The target is an integrase DNA-binding domain-containing protein from Sphingomonadales.

Target sequence: MPLKELEVRYASRRSKDYKLGDGGGLYLLVRPTGSRLWRMKYRFDGKEKLLSFGRYPEVTLAEARLRRAEAKLALARGEDPGPRAAVL

Starting nanobody: QVQLQESGGGLVQAGGSLRLSCTTSGFSSSYSVISWFRQAPGEEREFVGVISWGSGNTDYADSVKGRFTISRDNAKNTFYLQMNSLKTEDTAVYYCARRLGLPLGRYLYVWGQGTQVTVSS

Backbone model:
């Protein structure tokens, strides 16, 4: 279920980390500090890996979705979208 | 200096089609992407789709997948957004954008001025 803008905007901290998924491996991590961080889970060479796209609201939902799409294009080329391969 | 300009917007009835153009100048790179975003009044800007300059591979937001297609004309440095089966909720100002790589891994997005698409029922 893709996120709605209001869900992201009003995601409030809880006593523990929790995640709000947008699909395709993209999610918003909400920390107990109140920080809201964009993350993307993906697989490369049989290993599960993680991208960090930055903090909401500096990185908007629209930009996070663009960054997911860019990562998917790199994966389609057989390239790791991680830090060493972040040349898109 | 990089510049982008959108064109092709207009009024169309629901179920219709429109093709938008994004013309770039002062830049050509096989490692870049060109993306389309849209923004309806009072709403946040929404990702629509992206095309890789080098490979031509595309990806789309779920809301437009199967209805919108991004393509390019290498000879003209022009990118297209073909919009089919338009719905009233597709009404928005449409923007193309390009990401510039900056030193220290920073990024800057360069935006066009936008072109209005209005879908009437």
């Amino acid at each position: 279920m893709p996120l709605k803008e209001l869900e992201v905007r009003y995601a409030s901290r809880r006593s523990k980390d929790y995640k709000l998924g947008d699909g395709g491996g993209l999610y918003l991590l909400v920390r107990p500090t109140g920080s809201r961080l964009w993350r993307m889970k993906y697989r490369f060479d049989g290993k599960e890996k993680l991208l960090s796209f930055g903090r909401y609201p500096e990185v908007t939902l629209a930009e996070a979705r663009l960054r997911r799409a860019e990562a998917k294009l790199a994966l389609a080329r057989g390239e790791d979208p991680g830090p060493r391969a972040a040349v898109l | 200096q990089v510049q982008l300009q959108e064109s092709g917007g207009g009024l169309v009835q629901a179920g219709g089609s429109l093709r938008l153009s994004c013309t770039t100048s002062g830049f050509s790179s096989s490692y870049s992407v060109i993306s389309w975003f849209r923004q309806a009044p009072g709403e946040e800007r929404e990702f629509v789709g992206v095309i890789s300059w080098g490979s031509g591979n595309t990806d789309y937001a779920d809301s437009v997948k199967g209805r919108f297609t991004i393509s390019r004309d290498n000879a003209k440095n022009t990118f297209y957004l073909q919009m089919n089966s338009l719905k009233t909720e597709d009404t928005a100002v449409y923007y193309c954008a390009r990401r510039l790589g900056l030193p220290l891994g920073r990024y800057l997005y360069v935006w066009g001025q936008g072109t209005q698409v209005t879908v009437s029922s």

All structures here are predicted, and every change in binding is computed from them rather than measured.

Round 1 tries Tyr31→Leu in the binder's CDR1 (numbering runs sequentially along each chain), and predicted binding is essentially unchanged. Neither side chain keeps a steady contact with the target, so losing the ring appears to cost nothing here. The starting design remains the template, the best design so far, on which the next variant is built.

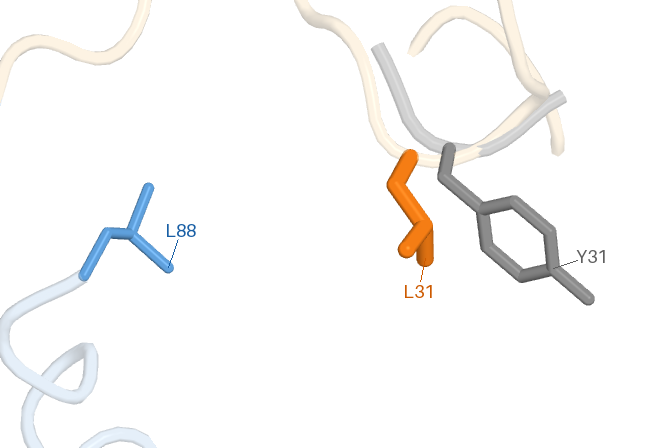
Tyr31→Leu near target Leu88, with the old side chain in gray, the new one in orange and the target in blue. These views use one predicted model apiece and draw its polar contacts as dashes; only those that persist from model to model count as bonds in the text.

Round 2, Tyr31→Val, ranks about level with the template. The smaller, branched valine finds no lasting partner on the target either, and tyrosine stays.

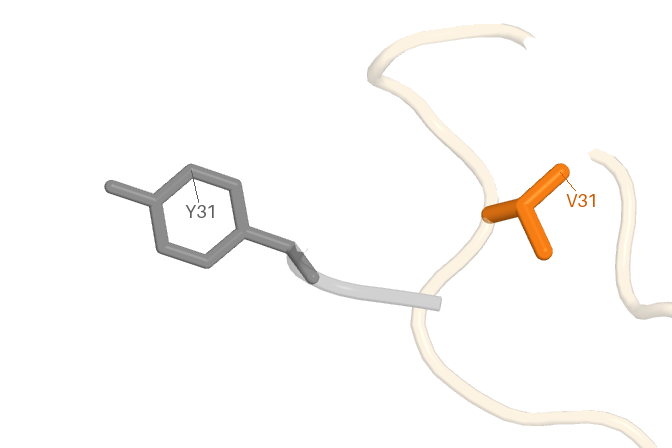
Tyr31→Val, with the old binder overlaid on the new pose and no target residue near enough to draw.

In round 3, Val33→Asn in CDR1 greatly reduces predicted binding. Valine rests against target Glu70, whereas the asparagine variant cannot be placed reliably on the target. A polar amide may be a poor replacement for that compact nonpolar surface, even beside a charged residue.

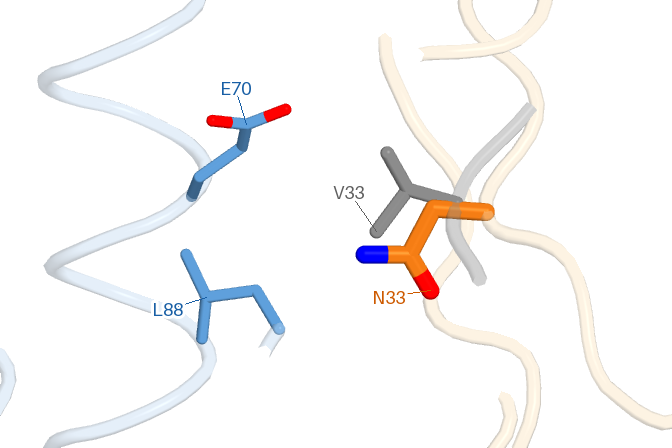
Val33→Asn overlaid on the earlier pose, with target Glu70 and Leu88.

Round 4 makes Asn57→Gly in CDR2, and the variant scores far above the template. Asparagine grazes target Leu73 and Ala76, while glycine only brushes Leu73, and binder Val50 loses its packing against that same leucine. These contacts do not explain the gain, though glycine's backbone freedom might help the loop settle. The variant becomes the template.

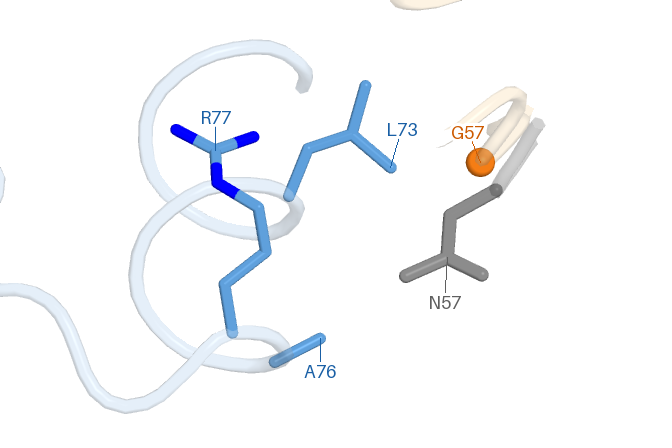
Asn57→Gly beside target Leu73, Ala76 and Arg77.

Round 5, Gly57→Arg, gives a much poorer predicted binder. Arginine lies against target Ala76, replacing glycine's faint contact with target Leu73. One possible cost is the long, positively charged side chain arriving near the target's own Arg77. Glycine is kept.

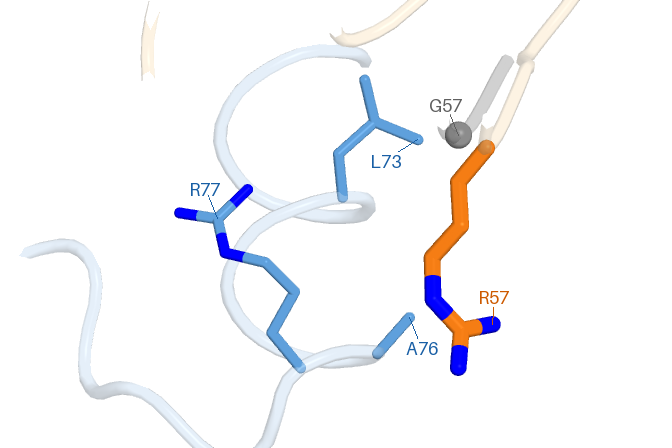
Gly57→Arg with target Leu73, Ala76 and Arg77.

With Asp59→Asn in round 6, predicted affinity is far lower. This CDR2 aspartate sits against target Ala69 and forms a salt bridge with target Lys72, and the variant has no dependable pose. Asparagine is nearly the same shape but neutral, which points to the negative charge as the important feature.

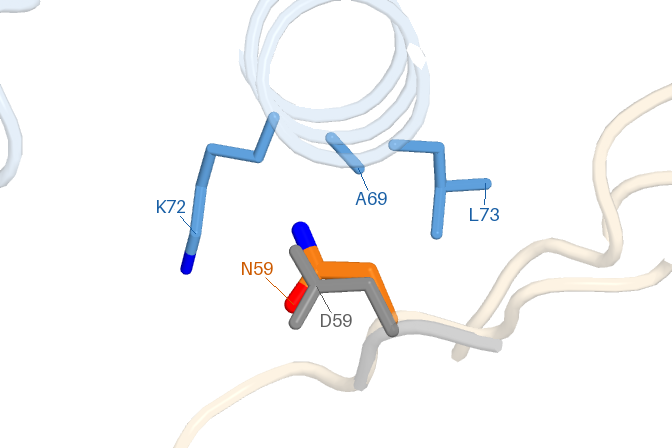
Asp59→Asn superimposed on the earlier pose, with target Ala69, Lys72 and Leu73.

Round 7 tests Val50→Thr in CDR2, which ranks far worse. Valine makes a hydrophobic contact with target Leu66, and with threonine the binder's placement becomes uncertain. The substitution exchanges a methyl group for a hydroxyl, so the likely penalty is burying a polar group against a leucine that cannot hydrogen-bond to it.

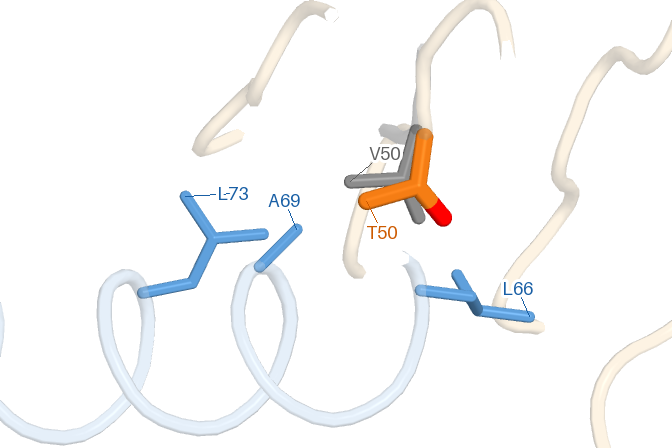
Val50→Thr placed on the earlier pose, with target Leu66, Ala69 and Leu73.

In round 8, Ser55→Tyr in CDR2 reduces predicted binding. Serine only just reaches target Arg77, while tyrosine packs against it. Aromatic rings often pair well with arginine, so the contact does not account for the loss. The template keeps serine.

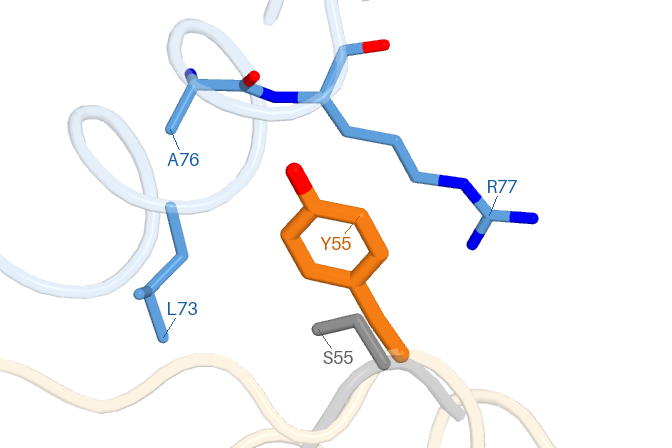
Ser55→Tyr near target Leu73, Ala76 and Arg77.

Round 9's substitution, Asp59→Phe, scores below the template. The ring lies across target Ala69, Lys72 and Leu73, but cannot form aspartate's salt bridge to the lysine. Broader nonpolar packing apparently fails to repay the lost charge pair.

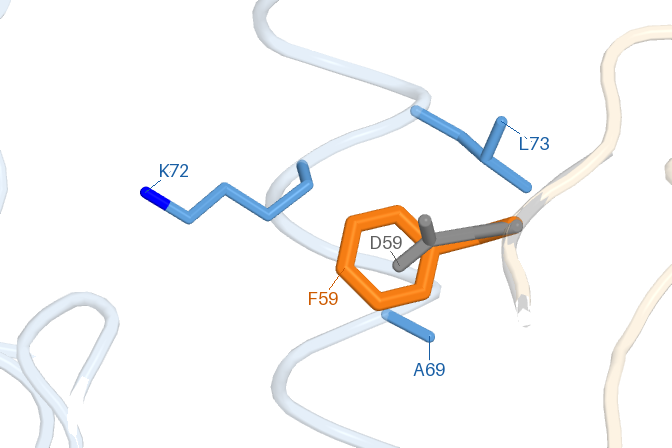
Asp59→Phe with target Ala69, Lys72 and Leu73.

Round 10 combines Gly105→Gln and Tyr109→Thr in CDR3, and predicted binding is improved. Glutamine reaches target Arg84, where glycine had no regular partner, and threonine gives up tyrosine's contacts with target Glu63 and Leu66. Binder Arg99 takes over both, forming a salt bridge with the glutamate and leaning on the leucine. Binder Val50 also regains target Leu73, while binder Val33 and Ser35 lose their packing against target Glu70 and Leu66, respectively.

Removing the bulky ring may make room for Arg99, but neither substitution is tested alone, so the credit belongs to the pair. Both enter the template.

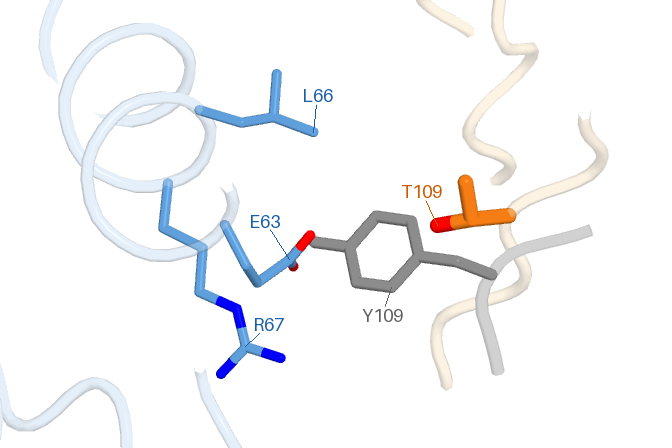
Tyr109→Thr with target Glu63, Leu66 and Arg67.

Round 11 applies Gly57→Asn, and the variant ranks better and becomes the template. Asparagine adds a light touch on target Ala76 to the one on Leu73. Binder Val33 and Ser35 recover their contacts with target Glu70 and Leu66, although binder Arg99 stops packing against that glutamate. This undoes round 4, so the preference at position 57 seems to depend on the CDR3 sequence, which is all that has changed in between.

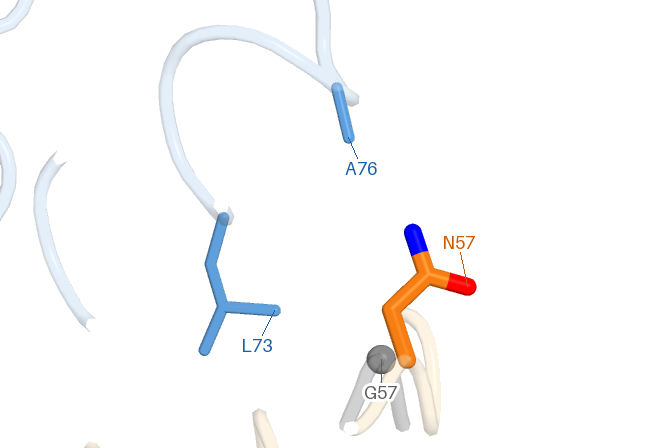
Gly57→Asn beside target Leu73 and Ala76.

In round 12, Tyr31→Ser leaves predicted affinity much lower. In the current template, unlike the starting design, this tyrosine lies against target Arg77. Serine merely skims target Leu88, the binder shifts, and its Arg99 resumes packing against target Glu70. The ring may now help hold the pose, which would fit its being replaceable in rounds 1 and 2, when it had no steady contact.

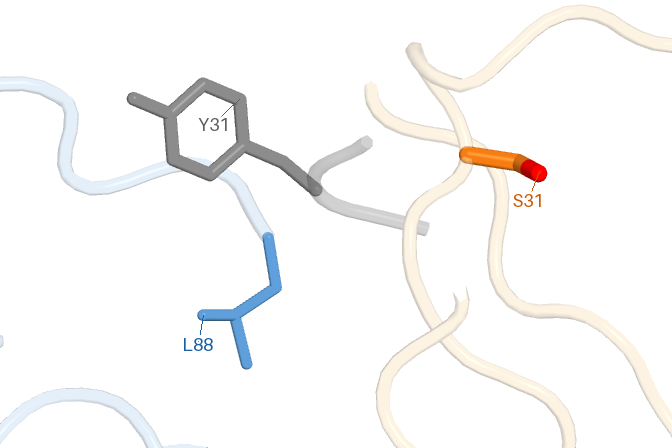
Tyr31→Ser near target Leu88, with the old binder overlaid on the new pose.

Round 13 pairs Val33→Ala with Val50→Trp and scores far below the template. Binder Val33 normally meets target Glu70, and binder Val50 meets target Leu66 and Leu73, but the variant yields no trustworthy pose. Alanine could leave a gap, tryptophan could crowd the target helix, or both could contribute.

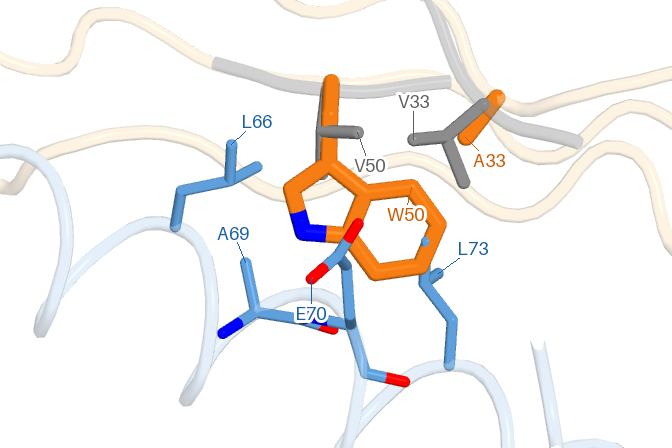
Val50→Trp and Val33→Ala on the earlier pose, with target Leu66, Ala69, Glu70 and Leu73.

Round 14 brings Ser35→Gly in CDR1 together with Asn57→Gln, and predicted binding is sharply reduced. Glycine retains little of serine's contact with target Leu66, while the longer glutamine presses on target Leu73 and Ala76, which asparagine only grazed. The pose moves, bringing binder Val50 onto target Ala69 and binder Arg99 onto target Arg67 and Glu70. Meanwhile, binder Phe47 loses target Ala62, and both it and Val50 come off target Leu66. Uncovering that leucine is a plausible cause, though neither substitution can be singled out.

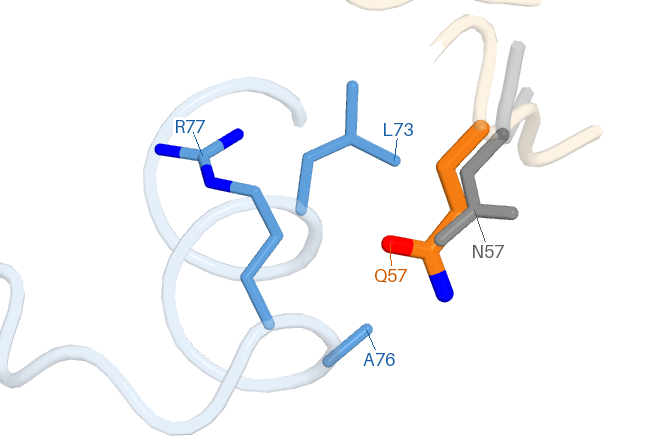
Asn57→Gln with target Leu73, Ala76 and Arg77.

In round 15, Val33→Asn plus Arg106→Thr in CDR3 makes a far poorer predicted binder. Asparagine trades valine's packing against target Glu70 for a hydrogen bond, and threonine loses arginine's hydrogen bond to the backbone of target Pro81. As the binder shifts, its Val50 leaves target Leu73, its Asp59 stops packing against target Lys72, and its Arg99 loses the salt bridge to target Glu63. Round 3 makes Asn33 a suspect, but Thr106 may share the blame.

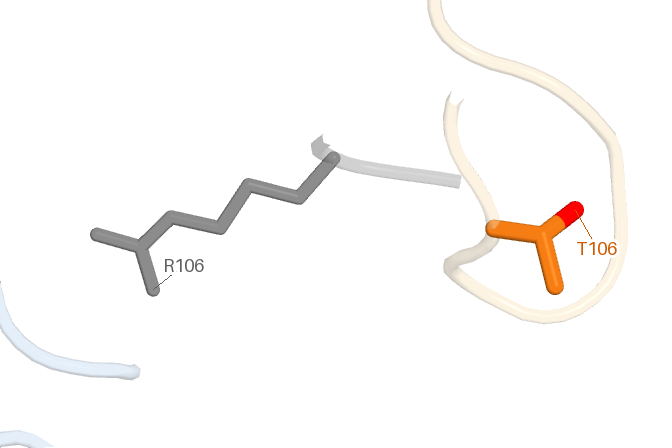
Arg106→Thr, with the old binder superimposed on the new pose and no target residue within drawing range.

Round 16 joins Tyr31→Ser with Arg106→Tyr and ranks worse than the template. Position 31 loses target Arg77, and position 106 exchanges its hydrogen bond to target Pro81 for packing against target Glu70. Binder Leu104 settles onto that proline, while binder Val33, Ser35 and Tyr107 lose target Glu70, Leu66 and Arg67, respectively. The drop is smaller than with Tyr31→Ser alone, so Tyr106 may partly compensate, but neither substitution is kept.

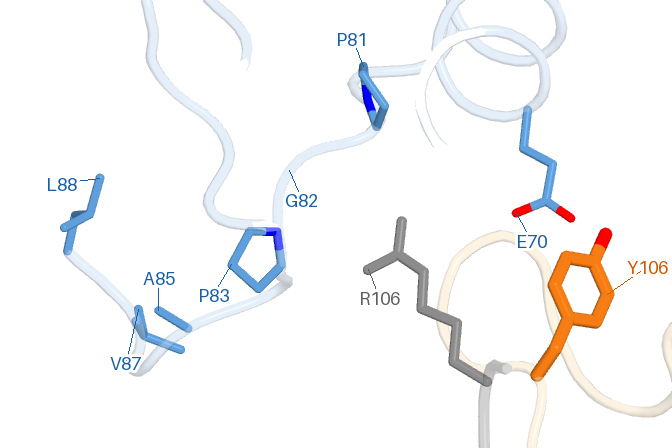
Arg106→Tyr with target Glu70, Pro81, Gly82, Pro83 and nearby residues.

With Asp59→Gln in round 17, predicted affinity is lower. Glutamine stays against target Ala69 and Lys72 and adds target Leu73, but the salt bridge is gone, and binder Ser35 slips off target Leu66. As with asparagine and phenylalanine, the missing charge is the simplest explanation.

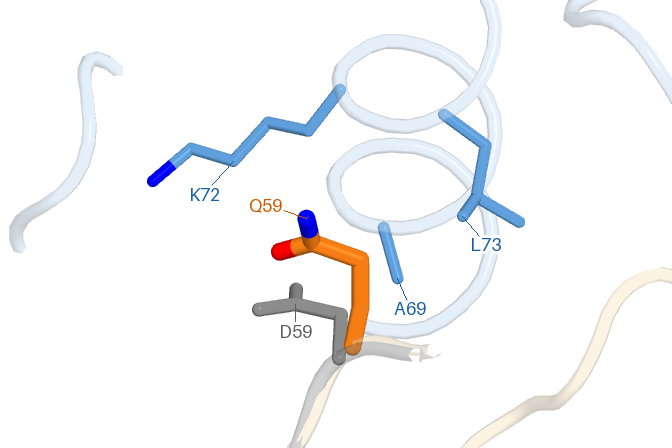
Asp59→Gln beside target Ala69, Lys72 and Leu73.

The best design overall is the template from round 11, which ranks far better than the start and has a confidently predicted interface. Since position 57 returns to asparagine, it differs from the start only by Gly105→Gln and Tyr109→Thr.

Its sequence: QVQLQESGGGLVQAGGSLRLSCTTSGFSSSYSVISWFRQAPGEEREFVGVISWGSGNTDYADSVKGRFTISRDNAKNTFYLQMNSLKTEDTAVYYCARRLGLPLQRYLTVWGQGTQVTVSS

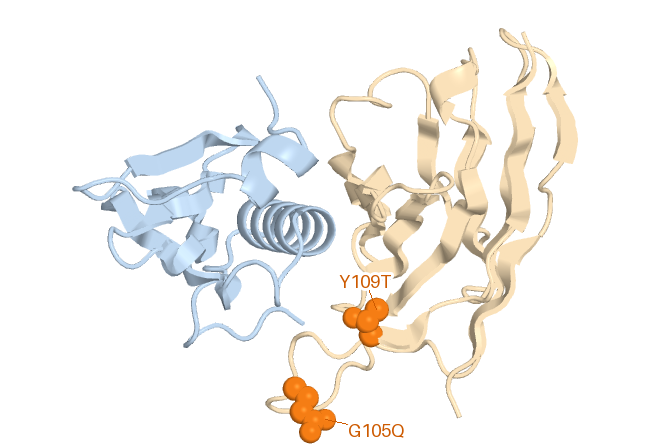
The whole final complex, with the target in pale blue, the binder in pale orange and the side chains that differ from the start as orange spheres.

Against this target, the predictions favor a binder that covers the helical face formed by target Ala62, Leu66, Ala69 and Leu73. The binder's framework residues Phe37 and Phe47, neither varied here, gather around target Leu66 with binder Ser35 and Val50. Compact, nonpolar valines are preferred at binder positions 33 and 50.

Around that patch, the predictions favor complementary charges, with binder Asp59 facing target Lys72 and binder Arg99 bridging target Glu63 and Glu70. The link to Glu63 appears when the binder carries Gln105 and the small Thr109 together. In that setting, binder Tyr31 is worth keeping against target Arg77, while the case for binder Arg106 and its backbone hydrogen bond is less certain because it is never changed alone.

The modelled results argue against polar replacements for the two valines, a neutral residue at position 59, and bulky side chains at 55 or 57, even when these add contacts. Position 57 does best with glycine or asparagine, and that choice is worth rechecking whenever CDR3 changes.